Stepwise mutation of a helical minibinder against FliE

A lone tyrosine, set among nonpolar side chains near the C-terminus, marks the site addressed here on the bacterial flagellar hook-basal body complex protein FliE. The site is largely helical, and the binder is a 90-residue miniprotein that lays two helices along it. All structures and binding outcomes below are predicted by computation, and none has been measured in an experiment.

Target sequence: MEKPAVGNKVSEGMPKSFSAFLQDALNHVNDLHKQADAAAAELAAGKAIDLHQVVIASEKAGIATQLTLQVRNKVMEAYQEIMRMQV

Starting binder sequence: SRLLLRRRRRRRSRKKRKIRKLEAVVKDTIDEVKLESEIFLAKVRKRVSRNSRKSRRLYREAKKAARDVIKSTKKIAKGFYKAAVKAILA

This is the structural model for those sequences.
Amino acid sequence: MEKPAVGNKVSEGMPKSFSAFLQDALNHVNDLHKQADAAAAELAAGKAIDLHQVVIASEKAGIATQLTLQVRNKVMEAYQEIMRMQV
Amino acid sequence: SRLLLRRRRRRRSRKKRKIRKLEAVVKDTIDEVKLESEIFLAKVRKRVSRNSRKSRRLYREAKKAARDVIKSTKKIAKGFYKAAVKAILA
């Protein structure tokens, strides 16, 4: 498959600025997972932490992951399909 | 030249169709995120005690987290929309 060099043809991938937005979102998701892991570790170490706080942190990280990937997948597929509608 | 004007109108119309389709996808994606956020809040309500003094505070924190996720998702979707429109119009 030939890679086009001219700007009127988008043969692959997402716009560069969207890739940057997505990378920032994925970094934030990773931070949420680290926070949830830290809260779980504190609970396991017997610290006086509320179990509900661990549950909320874990669920927040999970839904943020799910929604970020969902946005990426749906919007990427739609963009690629729309760009194939050349003319 | 009249032929050139017809060609320009056709291209503009096709680009408008692409942009409207992209807008619909972005709207549908945001609506799905709102639905998933409601499911998340229902899960939290089930896991925190209804009668606990802490449950109202924890649920409020969960609602804030859901709003933050929705806000972030809208920002990403709008950024993508703007970049894609620029590429379509180029």

In the starting model, the binder's first helix runs from target Val87, past Ile82 and Val71, to Ile56. Its second helix returns from target Asp50 toward Phe18 and the tyrosine, Tyr79. Each step makes one mutation in the template, the best design so far, and is judged against it.

Step 1, p.Lys18Val in the first helix, is predicted to be harmful. Binder Lys18 lies against target Ile82 and Met85 and hydrogen-bonds to the Met85 backbone. Valine is shorter and has no side-chain donor, which may explain the loss, although the variant cannot be placed reliably on the target. Lysine stays.

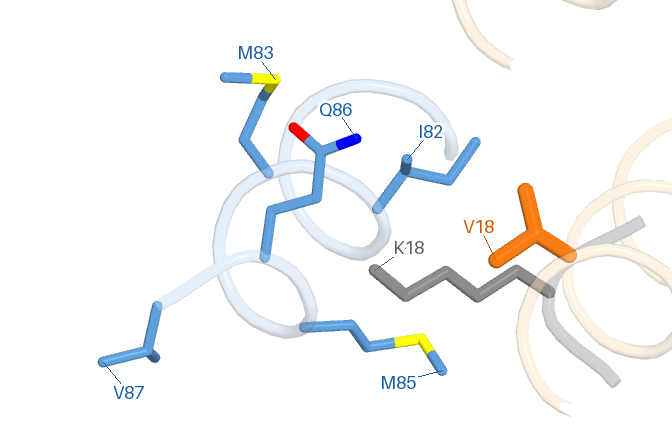
Close-up of p.Lys18Val, with the old side chain gray, the new one orange and target Ile82, Met83, Met85, Gln86 and Val87 blue. Throughout, dashed lines are the polar contacts of just the one model drawn; the discussion ignores those that don't recur across predictions.

Step 2 introduces p.Thr29Phe, which is expected to hurt. Binder Thr29, midway along the first helix, rests on target Val71, whereas the phenylalanine variant yields no dependable binding pose. A ring may be too bulky for this spot, even beside a nonpolar partner. The template keeps threonine.

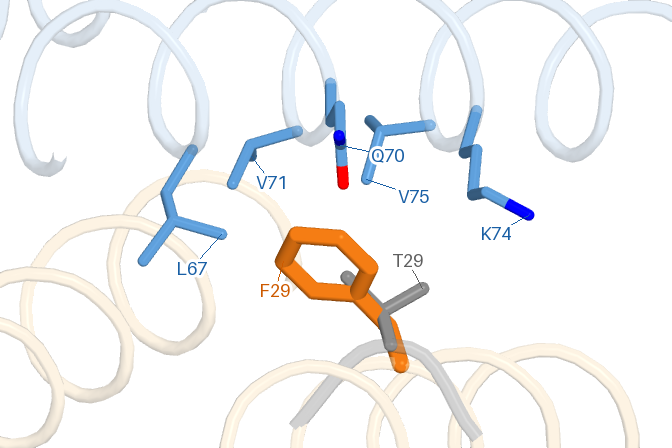
The p.Thr29Phe site with target Leu67, Gln70, Val71, Lys74 and Val75.

With p.Ala77Leu in step 3, the modelled interface improves. Binder Ala77, on the second helix, has no lasting target contact, while leucine just reaches target Val71 and Val75. Elsewhere, binder Val33 loses contact with target Leu67. The leucine plausibly fills spare nonpolar space, though such light contacts explain the gain only in part. The mutation is carried forward.

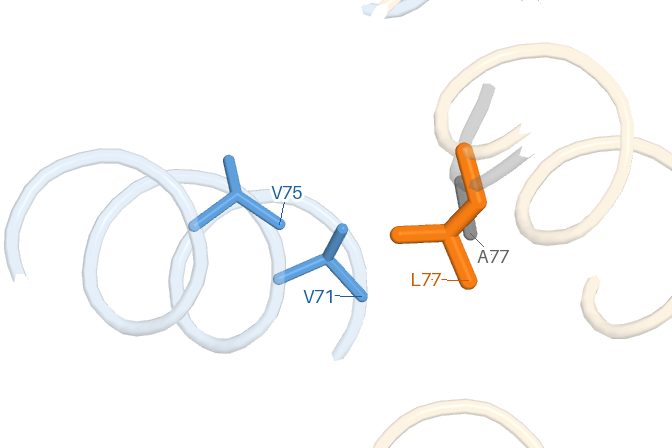
The p.Ala77Leu site with target Val71 and Val75.

Step 4, p.Arg2Ser, is predicted to be harmless but brings no gain. Neither residue engages the target steadily from this position at the start of the first helix, so the lost charge probably matters little to the interface. Arginine is retained.

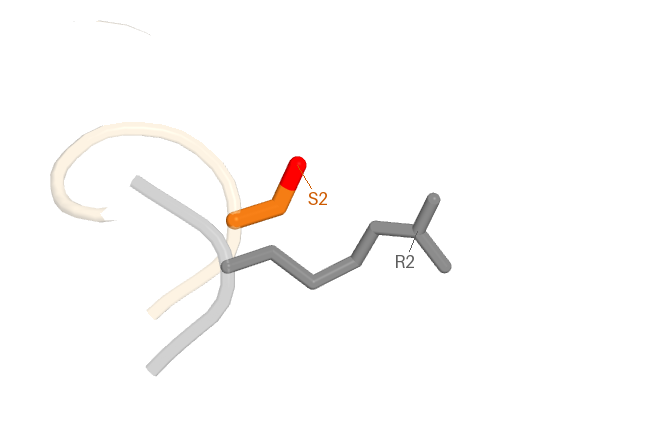
The p.Arg2Ser site, with the old binder laid onto the new pose and no target residue near enough to draw.

In step 5, p.Phe80Trp is expected to help. In the template, Phe80 of the second helix sits among target Phe18, Val75 and Tyr79. Tryptophan keeps these partners, reaches target Met14 and donates a hydrogen bond to the Val75 backbone. The indole seems to suit this pocket by offering both a broader aromatic face and an NH group. Trp80 joins Leu77 in the template.

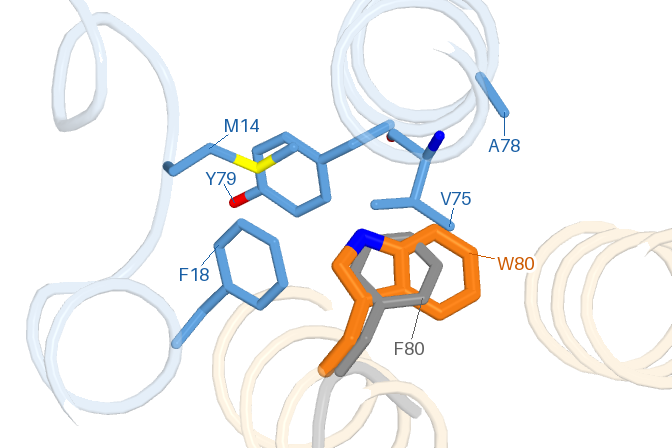
View of p.Phe80Trp among target Met14, Phe18, Val75, Ala78 and Tyr79.

Step 6 makes p.Lys21Phe, and the modelled interface deteriorates sharply. Binder Lys21, on the first helix, lies along target Ile82 and Met85, and in the starting model it also paired with target Glu81. A flexible, positive side chain may fit this mixed surface better than a rigid ring, but the variant has no trustworthy pose to confirm that. The mutation is discarded.

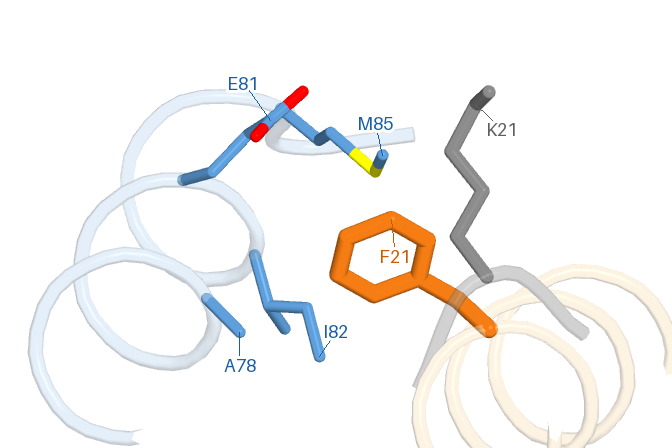
View of p.Lys21Phe beside target Ala78, Glu81, Ile82 and Met85.

At step 7, p.Lys54Glu leaves the modelled interface about as good as before. Binder Lys54, early in the second helix, forms a salt bridge with target Asp50, whereas glutamate only grazes Asp50 and Gln53. A new bridge between binder Glu61 and target Lys60 may offset the loss. The template is unchanged.

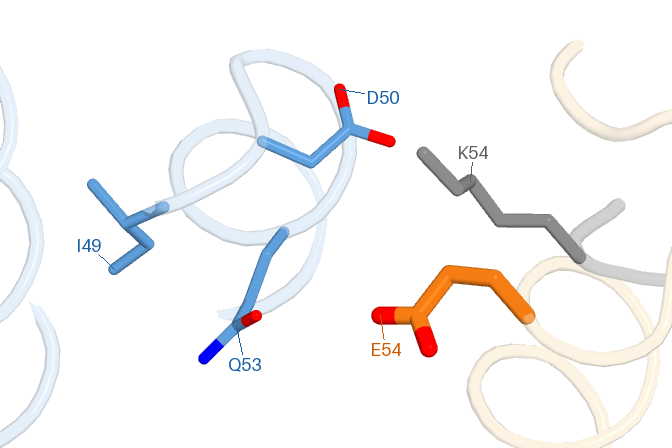
The p.Lys54Glu site with target Ile49, Asp50 and Gln53.

Step 8, p.Leu58Lys, is expected neither to help nor to hurt. One turn further along, binder Leu58 contacts target His52 and Gln53. Lysine instead bridges to target Asp50 and lies against Gln53 and Ile56. Binder Val44 and Lys54 meanwhile lose their packing against target Ile56 and Asp50, respectively, so gains and losses may cancel. Leucine stays.

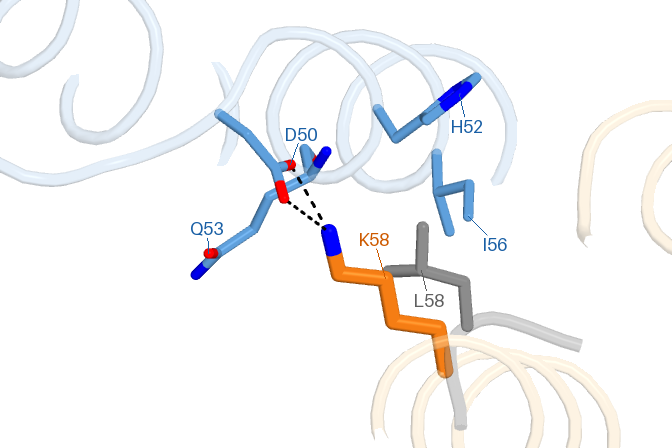
Close-up of p.Leu58Lys with target Asp50, His52, Gln53 and Ile56.

In step 9, p.Ala65Ser is predicted to be neutral. Either small side chain on the second helix rests against target Lys60. Elsewhere, binder Lys54 gains a hydrogen bond to target Gln53 and binder Leu58 meets target Ile56, without evident benefit. The template keeps alanine.

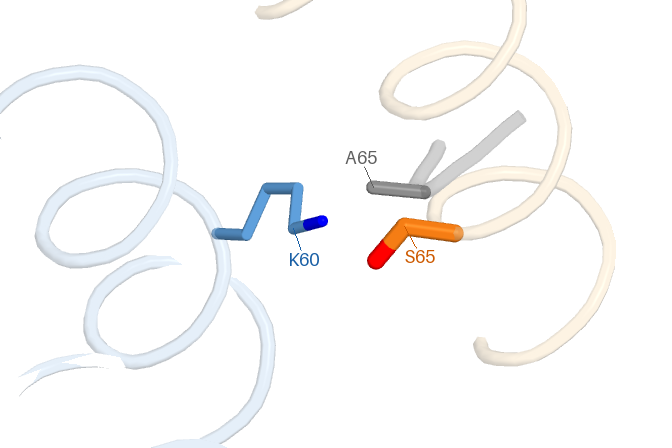
The p.Ala65Ser site with target Lys60.

Step 10, p.Lys54Phe, makes little predicted difference. The salt bridge to target Asp50 gives way to ring packing against target His52. Nearby, binder Glu61 pairs with target Lys60 as binder Phe40 leaves it, and binder Leu58 shifts from target Gln53 to Ile56, which binder Val44 releases. Since lysine, glutamate and phenylalanine fare alike here, the Asp50 bridge appears dispensable. The mutation is not adopted.

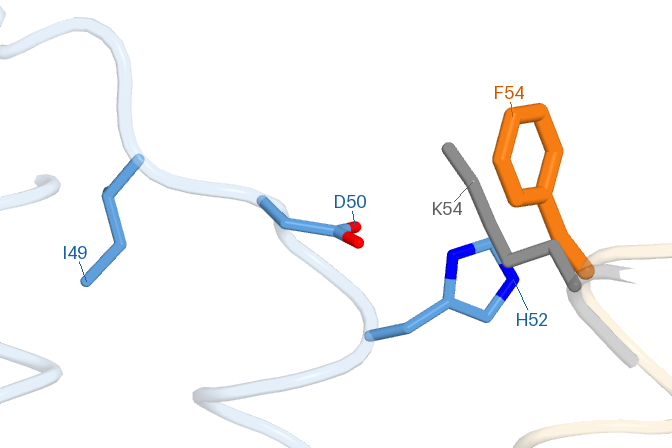
View of p.Lys54Phe beside target Ile49, Asp50 and His52.

Step 11 introduces p.Trp80Leu, which is predicted to be very harmful. Binder Trp80 spans target Met14, Phe18, Val75 and Tyr79 and bonds to the Val75 backbone, but with leucine no convincing complex emerges. Phenylalanine supported a pose without that bond, so the likelier cause is the loss of a large aromatic surface. Tryptophan is retained.

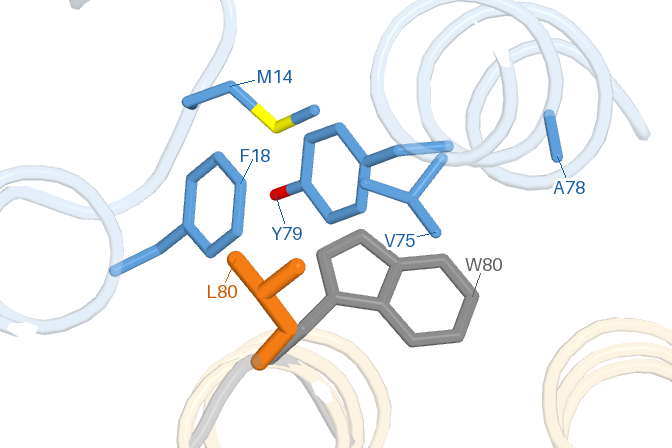
The p.Trp80Leu variant laid onto the earlier design's pose, with target Met14, Phe18, Val75, Ala78 and Tyr79.

With p.Phe40Glu in step 12, the modelled interface deteriorates. Binder Phe40, on the first helix, covers target Glu59, Lys60 and Ile63. Glutamate abandons them to touch and hydrogen-bond with target Gln66, and contacts around target Ile56 rearrange. The new bond probably cannot repay uncovering Ile63 and bringing a like charge near Glu59. Phenylalanine stays.

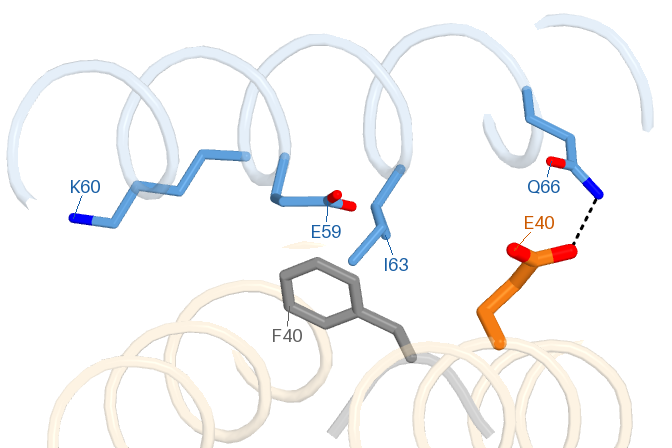
Close-up of p.Phe40Glu with target Glu59, Lys60, Ile63 and Gln66.

Step 13, p.Ala62Tyr, is predicted to be helpful. Binder Ala62, on the second helix, has no stable target partner, whereas tyrosine lies against target Ile56 and Glu59 and hydrogen-bonds to the latter. A ring with a polar tip seems well matched to this half nonpolar, half acidic patch. Binder Glu36 also gains a hydrogen bond to target Gln66, binder Asp68 a salt bridge to target Lys60, and binder Glu61 a contact with target Ile56, while binder Phe40, Val44 and Lys54 give up some packing. Tyr62 enters the template.

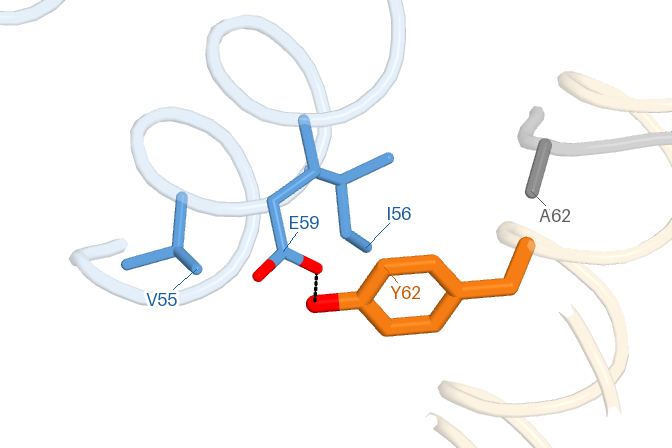
View of p.Ala62Tyr beside target Val55, Ile56 and Glu59.

In step 14, p.Ala83Glu is expected to hurt. Binder Ala83, late in the second helix, tucks against target Pro15 and Phe18. Glutamate keeps Pro15 and gains contact and a hydrogen bond with target Ser17, but loses Phe18. Close nonpolar packing is presumably worth more here than the polar bond. The template keeps alanine.

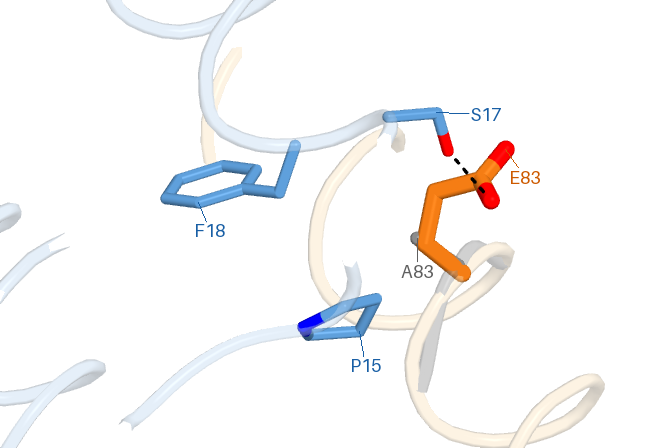
The p.Ala83Glu site with target Pro15, Ser17 and Phe18.

Step 15, p.Lys75Ala, is predicted to be harmless, with no advantage. Both residues merely brush target Phe21 from the second helix, suggesting that the long, charged side chain adds little. The mutation is not carried forward.

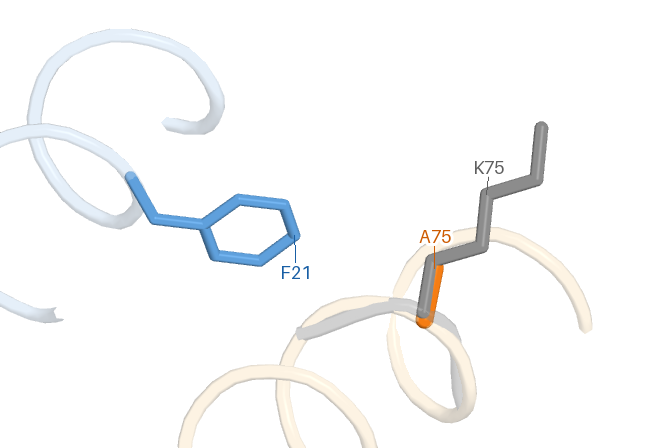
Close-up of p.Lys75Ala with target Phe21.

At step 16, p.Arg14Ile leaves predicted binding much the same. Binder Arg14, on the first helix, leans on the target's terminal Val87, and isoleucine leans on the adjacent Gln86 instead. This tail may be pliable enough to accept either. Arginine stays.

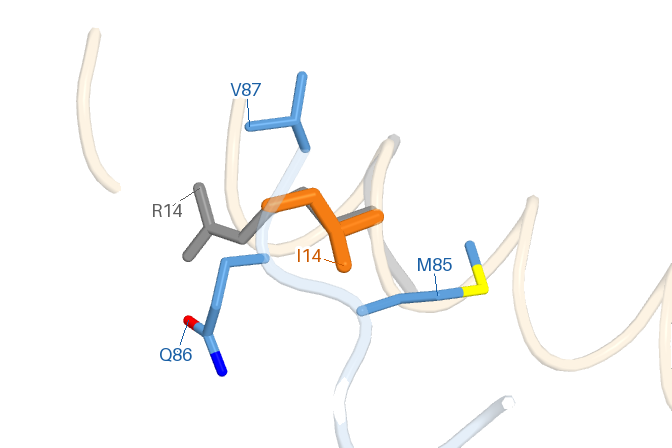
View of p.Arg14Ile beside target Met85, Gln86 and Val87.

The best design overall is the template from step 13, p.Ala62Tyr/p.Ala77Leu/p.Phe80Trp. It is predicted to be far better than the starting binder, and its interface is modelled with confidence.

Final binder sequence: SRLLLRRRRRRRSRKKRKIRKLEAVVKDTIDEVKLESEIFLAKVRKRVSRNSRKSRRLYREYKKAARDVIKSTKKILKGWYKAAVKAILA

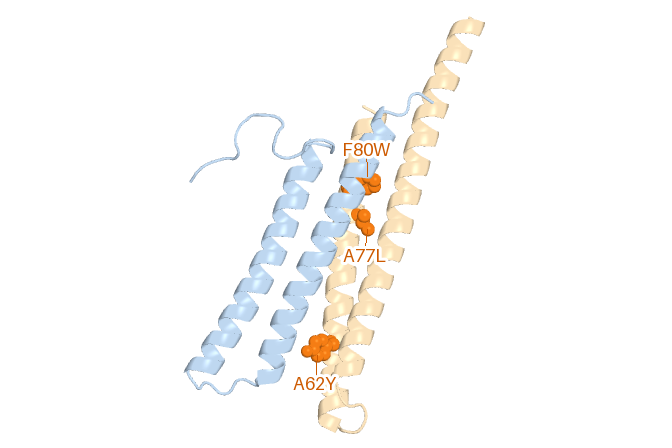
The whole final complex, with the target pale blue, the binder pale orange and the side chains of p.Ala62Tyr/p.Ala77Leu/p.Phe80Trp as orange spheres.

Against FliE, the predictions favor a large aromatic residue at binder position 80, facing target Phe18, Val75 and Tyr79, with tryptophan ahead of phenylalanine and far ahead of leucine. They also favor larger side chains where alanine falls short of the target: leucine at 77, beside target Val71, and tyrosine at 62, against target Ile56 and Glu59. On the first helix, they prefer lysines at 18 and 21 along target Ile82 and Met85, and phenylalanine at 40 over target Ile63.

Where a compact binder residue already meets the target, as Thr29 and Ala83 do, the predictions favor keeping it. They argue against valine at 18, phenylalanine at 21 or 29, and glutamate in place of nonpolar packing at 40 or 83, even when it gains a hydrogen bond. Binder positions 2, 14, 54, 58, 65 and 75 tolerate the mutations tried but show no predicted benefit from them.